The target is a thioredoxin domain-containing protein from Paenibacillus.

Target sequence: MQSPVKKELPDFLKPQNHWMIGDYLPNITIDPQSSLKLYDLIDRYLIVAVVSTTCAPCLEAMEIVNEFIESFPGYRLVILIETDDETFERAKEAFHESALLYHVPDRVLVEELKIFGYPWSYGINIEGQIIAHATCGVRRMFMNVVEPFHRFHREIR

Starting binder sequence: MTAKEWIEKLKTLNAEELSKASKEFLMFIGLENDPKAKSEEQADEWRKEFIDYLEDNLLDEEIFKN

Folding the sequences together gives this model.
């Protein structure tokens, strides 16, 4: 059928105590004012991109994700960004108008989502279960996270 | 430097050099960790896993732009 599944990052490179493929990503609150939770955004699946404005590789990650949103506007994707209030307003202006972007504190991303580091991404199914995860700072690795969900999008133009 | 070029470099590294290269790669992909191989035997195991990962996931990708 298809090629073998891409290999996971070698264990010796991984930080400890992180969610893995098959685990359920926690249903964190992403906007306290509206009480919006992560799972509220799932529509058959959800791609979760996690970036920080103080992380050097995250500049390329934001470009990669933004280009993806522009090129494939039908995909379910949310951007969770660690930043300060002033910089968040600039980030909202820099992303495509259709982007779902939320300012989430570092503690929530690190301690609850247990990201491997910045930048990171998860692909979760309708139950919130992790199907794929990798850095979104390398285009090939980010597209590997997206790949399991191509089957929900018939037309690619 | 492409992943293929980097793989060839990894084959020549001792434990200390592999540990440094691993940290450089982690910084490239945005992860904070500092793995340190404690023996040449452990380094041999790590190098094999690292190369397999690079071949499967990043072959022909530009790893470092400089």
């Amino acid at each position: 059928m298809q090629s073998p599944v891409k290999k996971e990052l070698p264990d010796f490179l991984k930080p400890q105590n992180h969610w893995m493929i098959g685990d359920y990503l926690p249903n964190i609150t992403i906007d306290p004012q509206s009480s919006l939770k992560l799972y509220d955004l799932i529509d058959r699946y959800l791609i979760v991109a996690v970036v920080s404005t103080t992380c050097a590789p995250c500049l390329e990650a934001m470009e990669i994700v933004n280009e993806f949103i522009e090129s494939f506007p039908g995909y379910r994707l949310v951007i969770l960004i660690e930043t300060d209030d002033e910089t968040f307003e600039r980030a909202k202006e820099a992303f495509h108008e259709s982007a779902l972007l939320y300012h989430v504190p570092d503690r929530v991303l690190v301690e609850e989502l247990k990201i491997f580091g910045y930048p990171w991404s998860y692909g979760i199914n309708i139950e919130g279960q992790i199907i794929a995860h990798a850095t979104c700072g390398v285009r090939r690795m980010f597209m590997n996270v997206v790949e399991p969900f191509h089957r929900f999008h018939r037309e690619i133009r | 430097m492409t992943a293929k070029e980097w793989i060839e470099k990894l084959k020549t590294l001792n434990a200390e050099e592999l540990s440094k290269a691993s940290k450089e790669f982690l910084m490239f992909i945005g992860l904070e960790n500092d793995p340190k191989a404690k023996s040449e035997e452990q380094a041999d195991e790590w190098r094999k896993e690292f190369i397999d990962y690079l071949e499967d996931n990043l072959l022909d990708e530009e790893i470092f732009k400089n």

All complexes described here are computer models, and the binding outcomes are predictions drawn from them, not measurements.

What happens when the starting binder, our first reference, takes the mutations I29R+E49R?

Result: Predicted affinity is lower. In the reference, Ile29 of the binder's second helix rests against target Leu9 and Thr135, while Glu49 of the third helix lies on target Pro10. The mutant cannot be placed reliably on the target. A long, charged arginine may suit the largely nonpolar surroundings of position 29 poorly, though either mutation could be responsible.

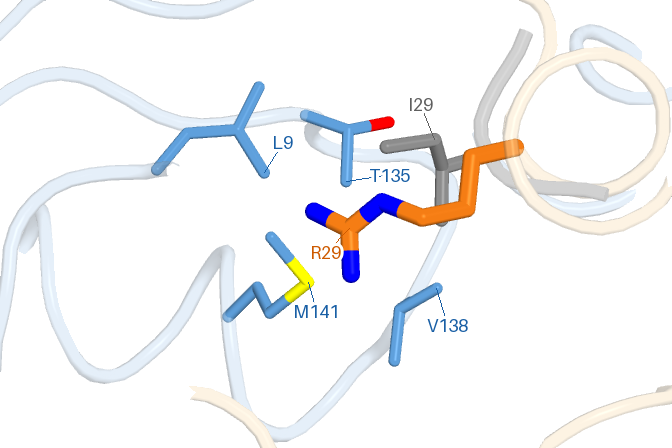
I29R laid onto the reference pose near target Leu9, Thr135, Val138 and Met141, with the old side chain gray, the new one orange and target residues blue. The close-ups each come from a single predicted structure, whose polar contacts are dashed; some don't hold up in repeat predictions, and the text doesn't count them.

How does L26F+N57H compare with the reference?

Result: It scores below it. Binder Leu26, in the second helix, touches target Leu13, and Asn57, in the third, only grazes target Lys6, Lys7, Arg140 and Asn144. Both replacements bring in rings that may be awkward to fit, but the mutant's pose is too uncertain to show this.

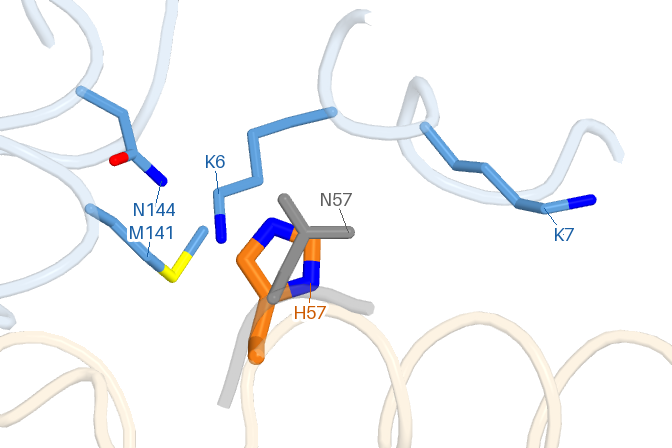
N57H laid onto the reference pose beside target Lys6, Lys7, Met141 and Asn144.

What does F50L+L58M do?

Result: The pair is predicted to impair binding. Binder Phe50 reaches from the third helix to target Phe12 and Leu13, and Leu58, in the following loop, meets target Met141. No dependable complex emerges for the mutant. Both positions stay hydrophobic, which suggests that shape matters in at least one.

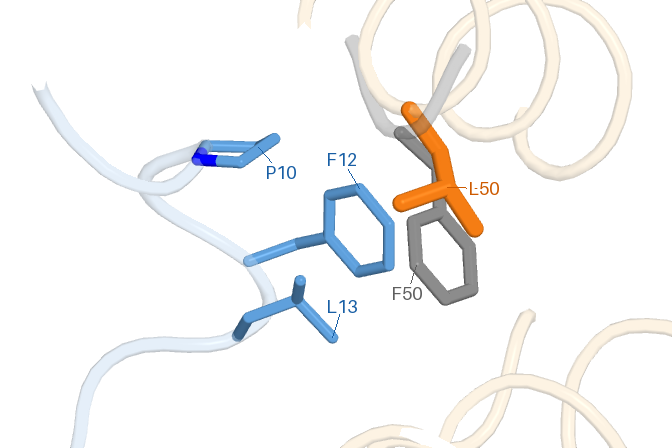
F50L with target Pro10, Phe12 and Leu13.

What is the effect of G30A+Y53W?

Result: This mutant is expected to enhance affinity, and it becomes the reference. In the binder's third helix, Tyr53 lies along target Glu8, Leu9 and Pro10. Its replacement, Trp53, keeps the Leu9 and Pro10 contacts, reaches target Met141 and hydrogen bonds to the Glu8 backbone. The indole ring offers both a broad nonpolar face and an NH donor, a plausible match for this loop.

Just after the binder's second helix, Ala30 gives up the backbone hydrogen bond that Gly30 makes with target Tyr118 and only brushes Gly117, Tyr118 and Pro119. Binder Ile29 loses its backbone hydrogen bond to target Thr135 but gains contact with Met141. Tryptophan looks the likelier source of the gain, though neither mutation is tested alone.

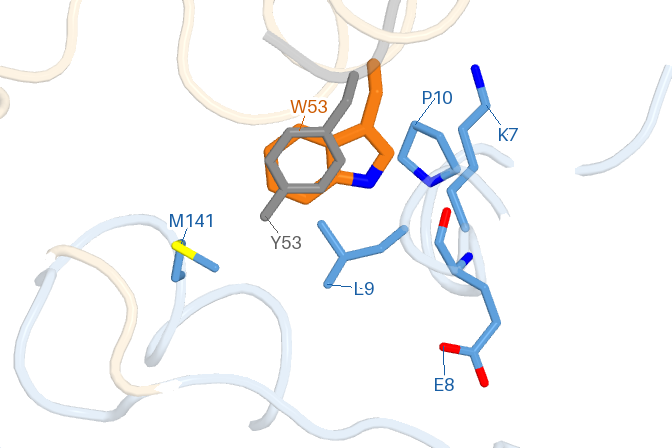
Y53W among target Lys7, Glu8, Leu9, Pro10 and Met141.

How does I29V+E32D fare?

Result: It is computed to be unfavorable. Binder Ile29 now sits among target Leu9, Thr135 and Met141, while Glu32, in the adjacent loop, hardly reaches target Pro15. Each mutation removes one carbon, and the binding pose becomes uncertain. Valine may be too short to span all three of isoleucine's partners.

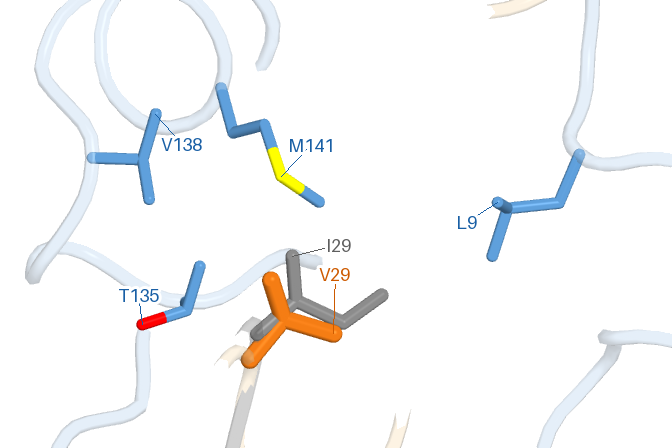
I29V near target Leu9, Thr135, Val138 and Met141.

What follows from A30N+W53R+D56F?

Result: Predicted affinity is much lower, with no trustworthy pose. The mutant trades the binder's Trp53 ring, which covers target Leu9, Pro10 and Met141, for a charged chain. Phenylalanine cannot form the salt bridge that binder Asp56 makes with target Lys7, and asparagine adds polar bulk at position 30, near target Pro119. Any of these could contribute.

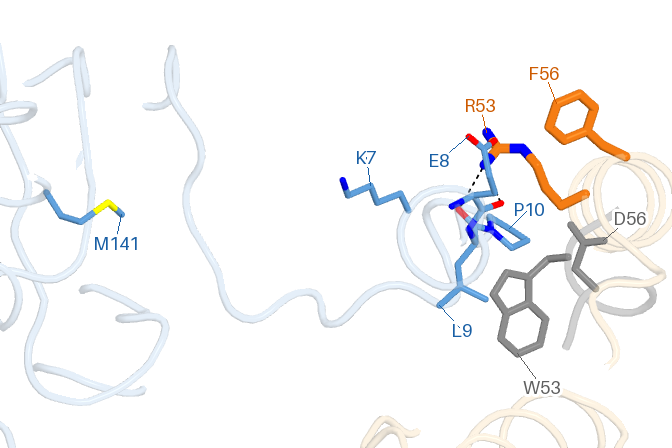
W53R and D56F with target Lys7, Glu8, Leu9, Pro10 and Met141.

Where does I29N+W46L+F50M land?

Result: It scores far below the reference. Asparagine puts a polar amide where binder Ile29 meets target Leu9 and Met141. The other mutations strip two rings from the third helix: Trp46, which touches target Phe12, and Phe50, which touches Phe12 and Leu13. The complex cannot be modeled with confidence, perhaps because two hydrophobic patches are disturbed together.

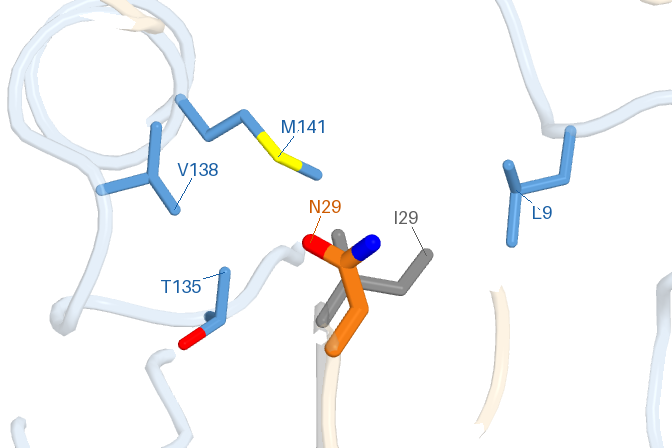
I29N laid onto the reference pose near target Leu9, Thr135, Val138 and Met141.

What about L26I+E32A?

Result: These mutations are expected to reduce affinity sharply. Binder Leu26 leans on target Leu13, and Glu32 has only a glancing contact with target Pro15. Isoleucine branches closer to the backbone than leucine and might fit the helix less well. Still, the mutant has no reliable pose, and the old contacts do not explain so large a drop.

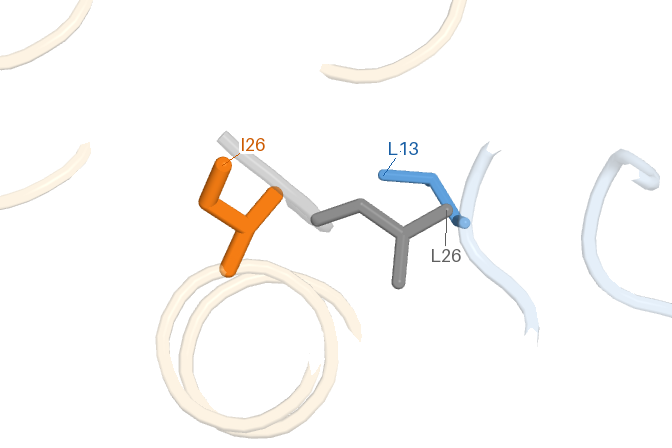
L26I beside target Leu13.

How does the binder respond to N57D+L58Y+E61Q?

Result: Binding is predicted to be impaired. In the reference, binder Asn57 skims target Lys7, Arg140 and Asn144, Leu58 rests on Arg140 and Met141, and Glu61 also lies against Arg140. The mutant's placement is unresolved. Tyrosine may be too bulky here, and glutamine removes a negative charge next to the target's arginine.

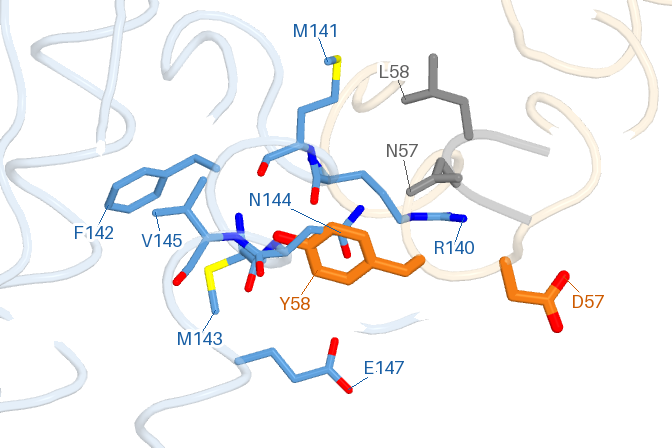
L58Y and N57D laid onto the reference pose near target Arg140, Met141 and Asn144.

What comes of I29A+L31Q?

Result: The combination is computed to be strongly unfavorable and yields no convincing pose. Alanine removes most of the binder side chain that touches target Leu9, Thr135 and Met141. Glutamine makes loop position 31 polar where leucine lies against target Trp120. Lost hydrophobic contact is a reasonable inference at both sites.

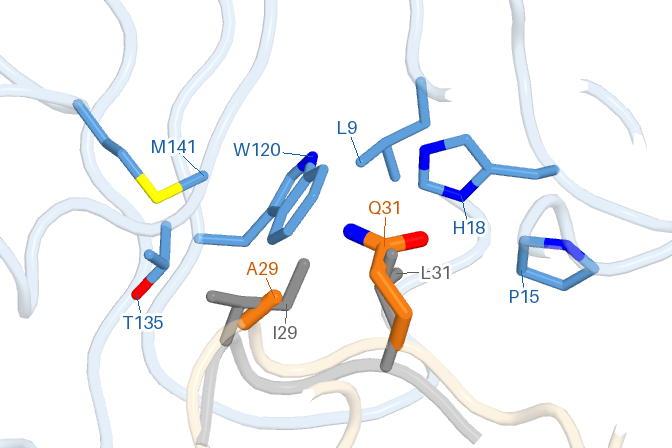
L31Q and I29A laid onto the reference pose near target Leu9, Pro15, His18, Trp120, Thr135 and Met141.

What does L31P+W46R change?

Result: Predicted affinity falls steeply. Binder Leu31 and Trp46 each touch a target aromatic, Trp120 and Phe12 respectively. Proline shortens the first side chain and constrains its loop, while arginine swaps the second for a charged one. Both contacts may suffer, though the model leaves the new arrangement in doubt.

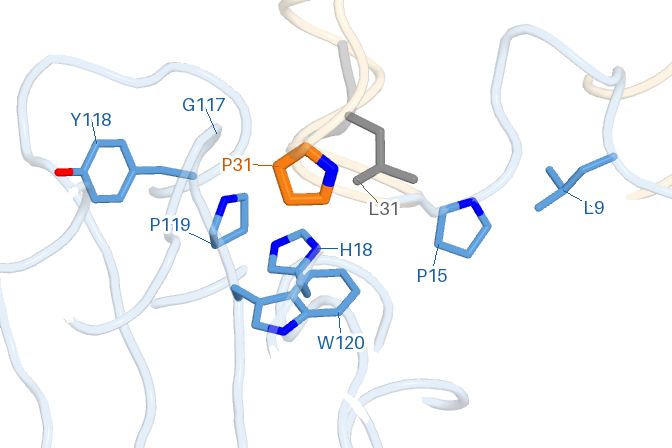
L31P among target Pro15, His18, Tyr118, Pro119 and Trp120.

How does S22I+F28W perform?

Result: It scores far above the reference and takes its place. Both positions lie in the binder's second helix. Ile22, like the serine before it, only just reaches target Phe12 and Leu13, and Trp28 rests on target Val138 as phenylalanine does. Larger nonpolar side chains plausibly suit these partners, but the direct contacts do not explain the size of the gain.

The visible changes are elsewhere. Binder Glu32 gains a backbone hydrogen bond with target Phe116 and contact with Gly117, and binder Asn33 settles onto target Pro15. Meanwhile, binder Ile29, Leu31 and Pro35 lose touch with target Thr135, Trp120 and Phe12, respectively. The loop may be seated differently, and neither mutation can be credited alone.

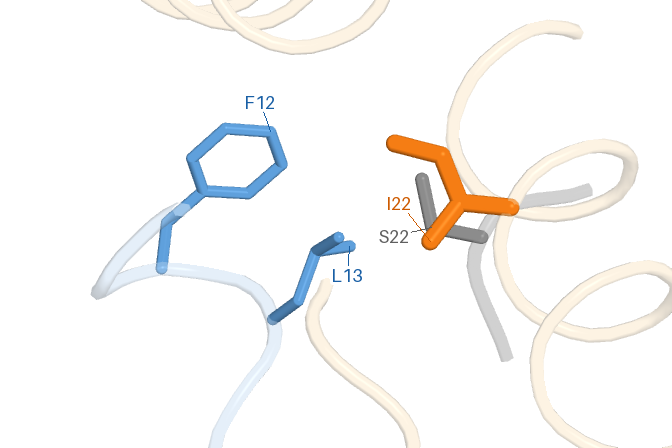
S22I beside target Phe12 and Leu13.

What happens with I22F+W46Y?

Result: The mutant is expected to reduce affinity, so the reference stays. Binder Phe22 makes real contact with target Phe12 and Leu13, which isoleucine barely reaches, and Tyr46 keeps tryptophan's contact with Phe12. Binder Leu31 and Pro35 regain target Trp120 and Phe12, and Trp53 adds a hydrogen bond to the target's Lys7 backbone. These added contacts do not account for the decline.

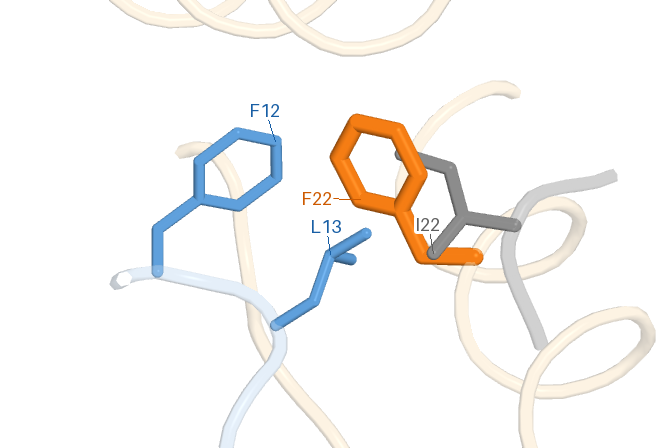
I22F beside target Phe12 and Leu13.

How does W28M+I29L compare?

Result: Its predicted affinity is far lower. Binder Trp28 covers target Val138, and Ile29 touches target Met141. The replacements are hydrophobic too, yet no credible pose is found. This patch may need the broad ring at 28, isoleucine's particular branching at 29, or both.

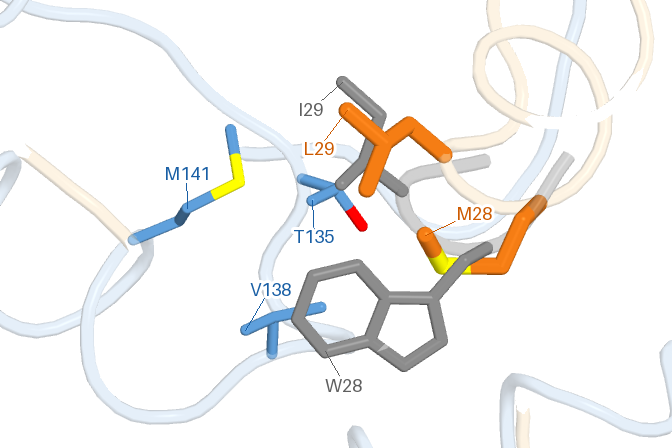
I29L and W28M with target Thr135, Val138 and Met141.

What is the effect of I22F+E32P+W46Y?

Result: The trio is predicted to improve binding and becomes the reference. Binder Phe22 again meets target Phe12 and Leu13, and Tyr46 meets Phe12. In the loop, Pro32 gives up glutamate's backbone hydrogen bond to target Phe116 and its contact with Gly117, and instead sits against Phe116. Binder Ile29, Ala30 and Leu31 pick up target Thr135, Pro119 and His18, respectively.

Because I22F+W46Y alone scores below the same reference, E32P makes the difference in this background. Proline may hold the loop in a suitable shape while offering a nonpolar ring to the target's phenylalanine.

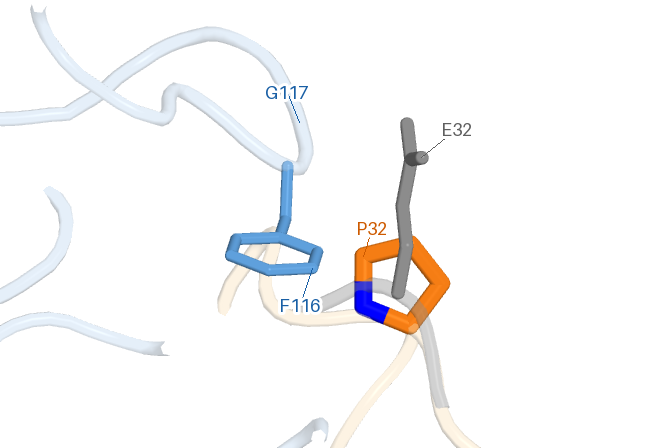
E32P with target Phe116 and Gly117.

What does N57D+E61D do?

Result: It is computed to be highly unfavorable, and its pose is uncertain. Binder Asn57 lightly touches target Lys7, Arg140 and Asn144, and Glu61 lies on Arg140. An extra negative charge might seem suited to these basic neighbors, but both mutants carrying N57D score below their references. The shorter Asp61 may also fall short of Arg140.

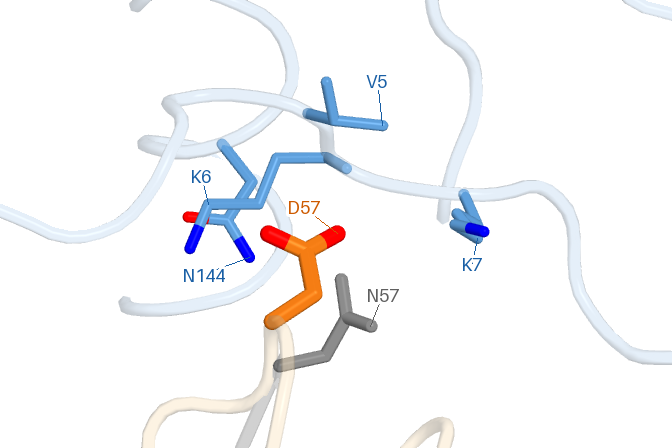
N57D laid onto the reference pose near target Val5, Lys6, Lys7 and Asn144.

How does I29V+A30S fare?

Result: It scores below the reference. Binder Ser30 keeps alanine's contact with target Pro119 and adds a hydrogen bond to the target's Tyr118 backbone. Val29 retains target Thr135 and Met141 but loses Leu9. The new bond may not repay that lost packing, a reading consistent with the earlier I29V mutant.

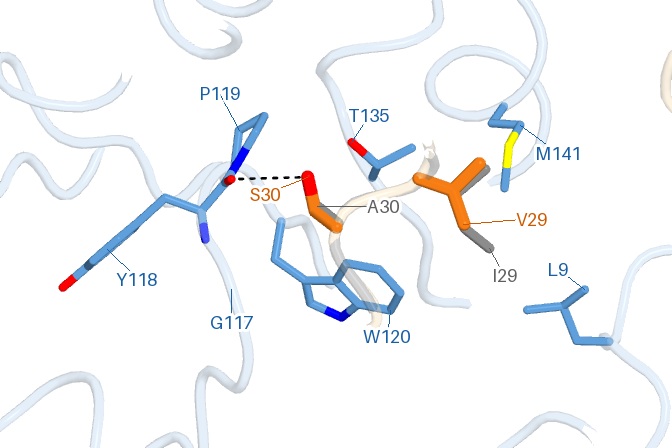
A30S and I29V near target Leu9, Tyr118, Pro119, Thr135 and Met141.

What comes of E49I+L58I?

Result: The pair is expected to reduce affinity greatly. Binder Ile49 touches target Pro10 and Phe12, just as glutamate does. Ile58 keeps target Met141 but loses leucine's contact with Arg140, while binder Ala30 and Glu61 gain target Tyr118 and Val138, respectively. The lost contact or the removed charge may matter, but these modest shifts do not explain the size of the drop.

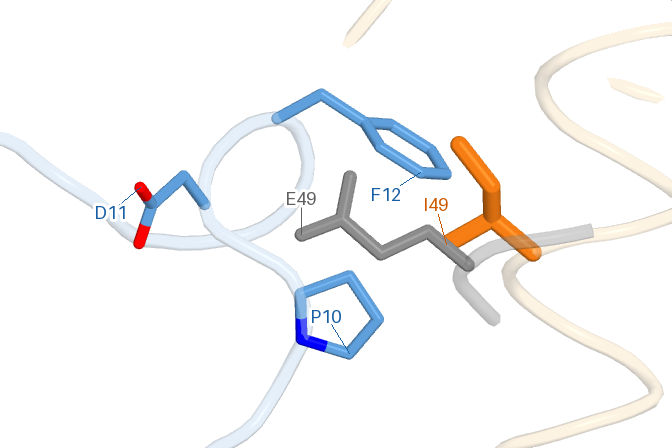
E49I with target Pro10, Asp11 and Phe12.

The best design overall is the reference produced by I22F+E32P+W46Y. It differs from the start by S22F+F28W+G30A+E32P+W46Y+Y53W, scores far above it and has a confidently modeled interface.

Final binder sequence: MTAKEWIEKLKTLNAEELSKAFKEFLMWIALPNDPKAKSEEQADEYRKEFIDWLEDNLLDEEIFKN

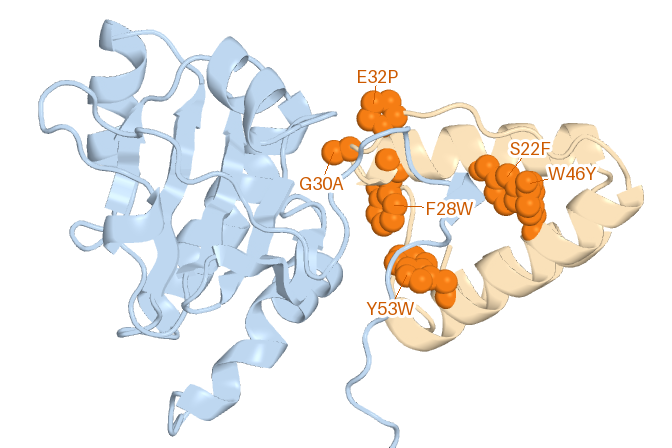
The final complex, with the target pale blue, the binder pale orange and the side chains that differ from the start as orange spheres.

The predictions favor closely fitted hydrophobic side chains on this target, although most preferences are inferred from combined mutations. Target Phe12 and Leu13 are covered by binder aromatics at 22, 46 and 50, together with Leu26. Tryptophan at binder position 53 lies over target Leu9 and Pro10 and hydrogen bonds to the backbone of Lys7 and Glu8. Binder Trp28 covers target Val138, and Ile29 spans target Leu9, Thr135 and Met141.

In the binder's loop, the models favor a small Ala30 against target Pro119, Leu31 among target Pro15, His18, Phe116 and Trp120, and Pro32 against Phe116. Binder Asn33 hydrogen bonds to the backbone of target Leu13 and Lys14. At the edges, binder Glu49 is best kept beside target Pro10 and Phe12, and Leu58 and Glu61 beside target Arg140.

The predictions argue against polar or charged replacements at binder positions 29, 31, 46 and 53, aspartate at 57, and loss of the rings at 28 and 50. Even conservative swaps deserve caution, since every mutant that replaces Leu26, Ile29 or Leu58 scores below its reference.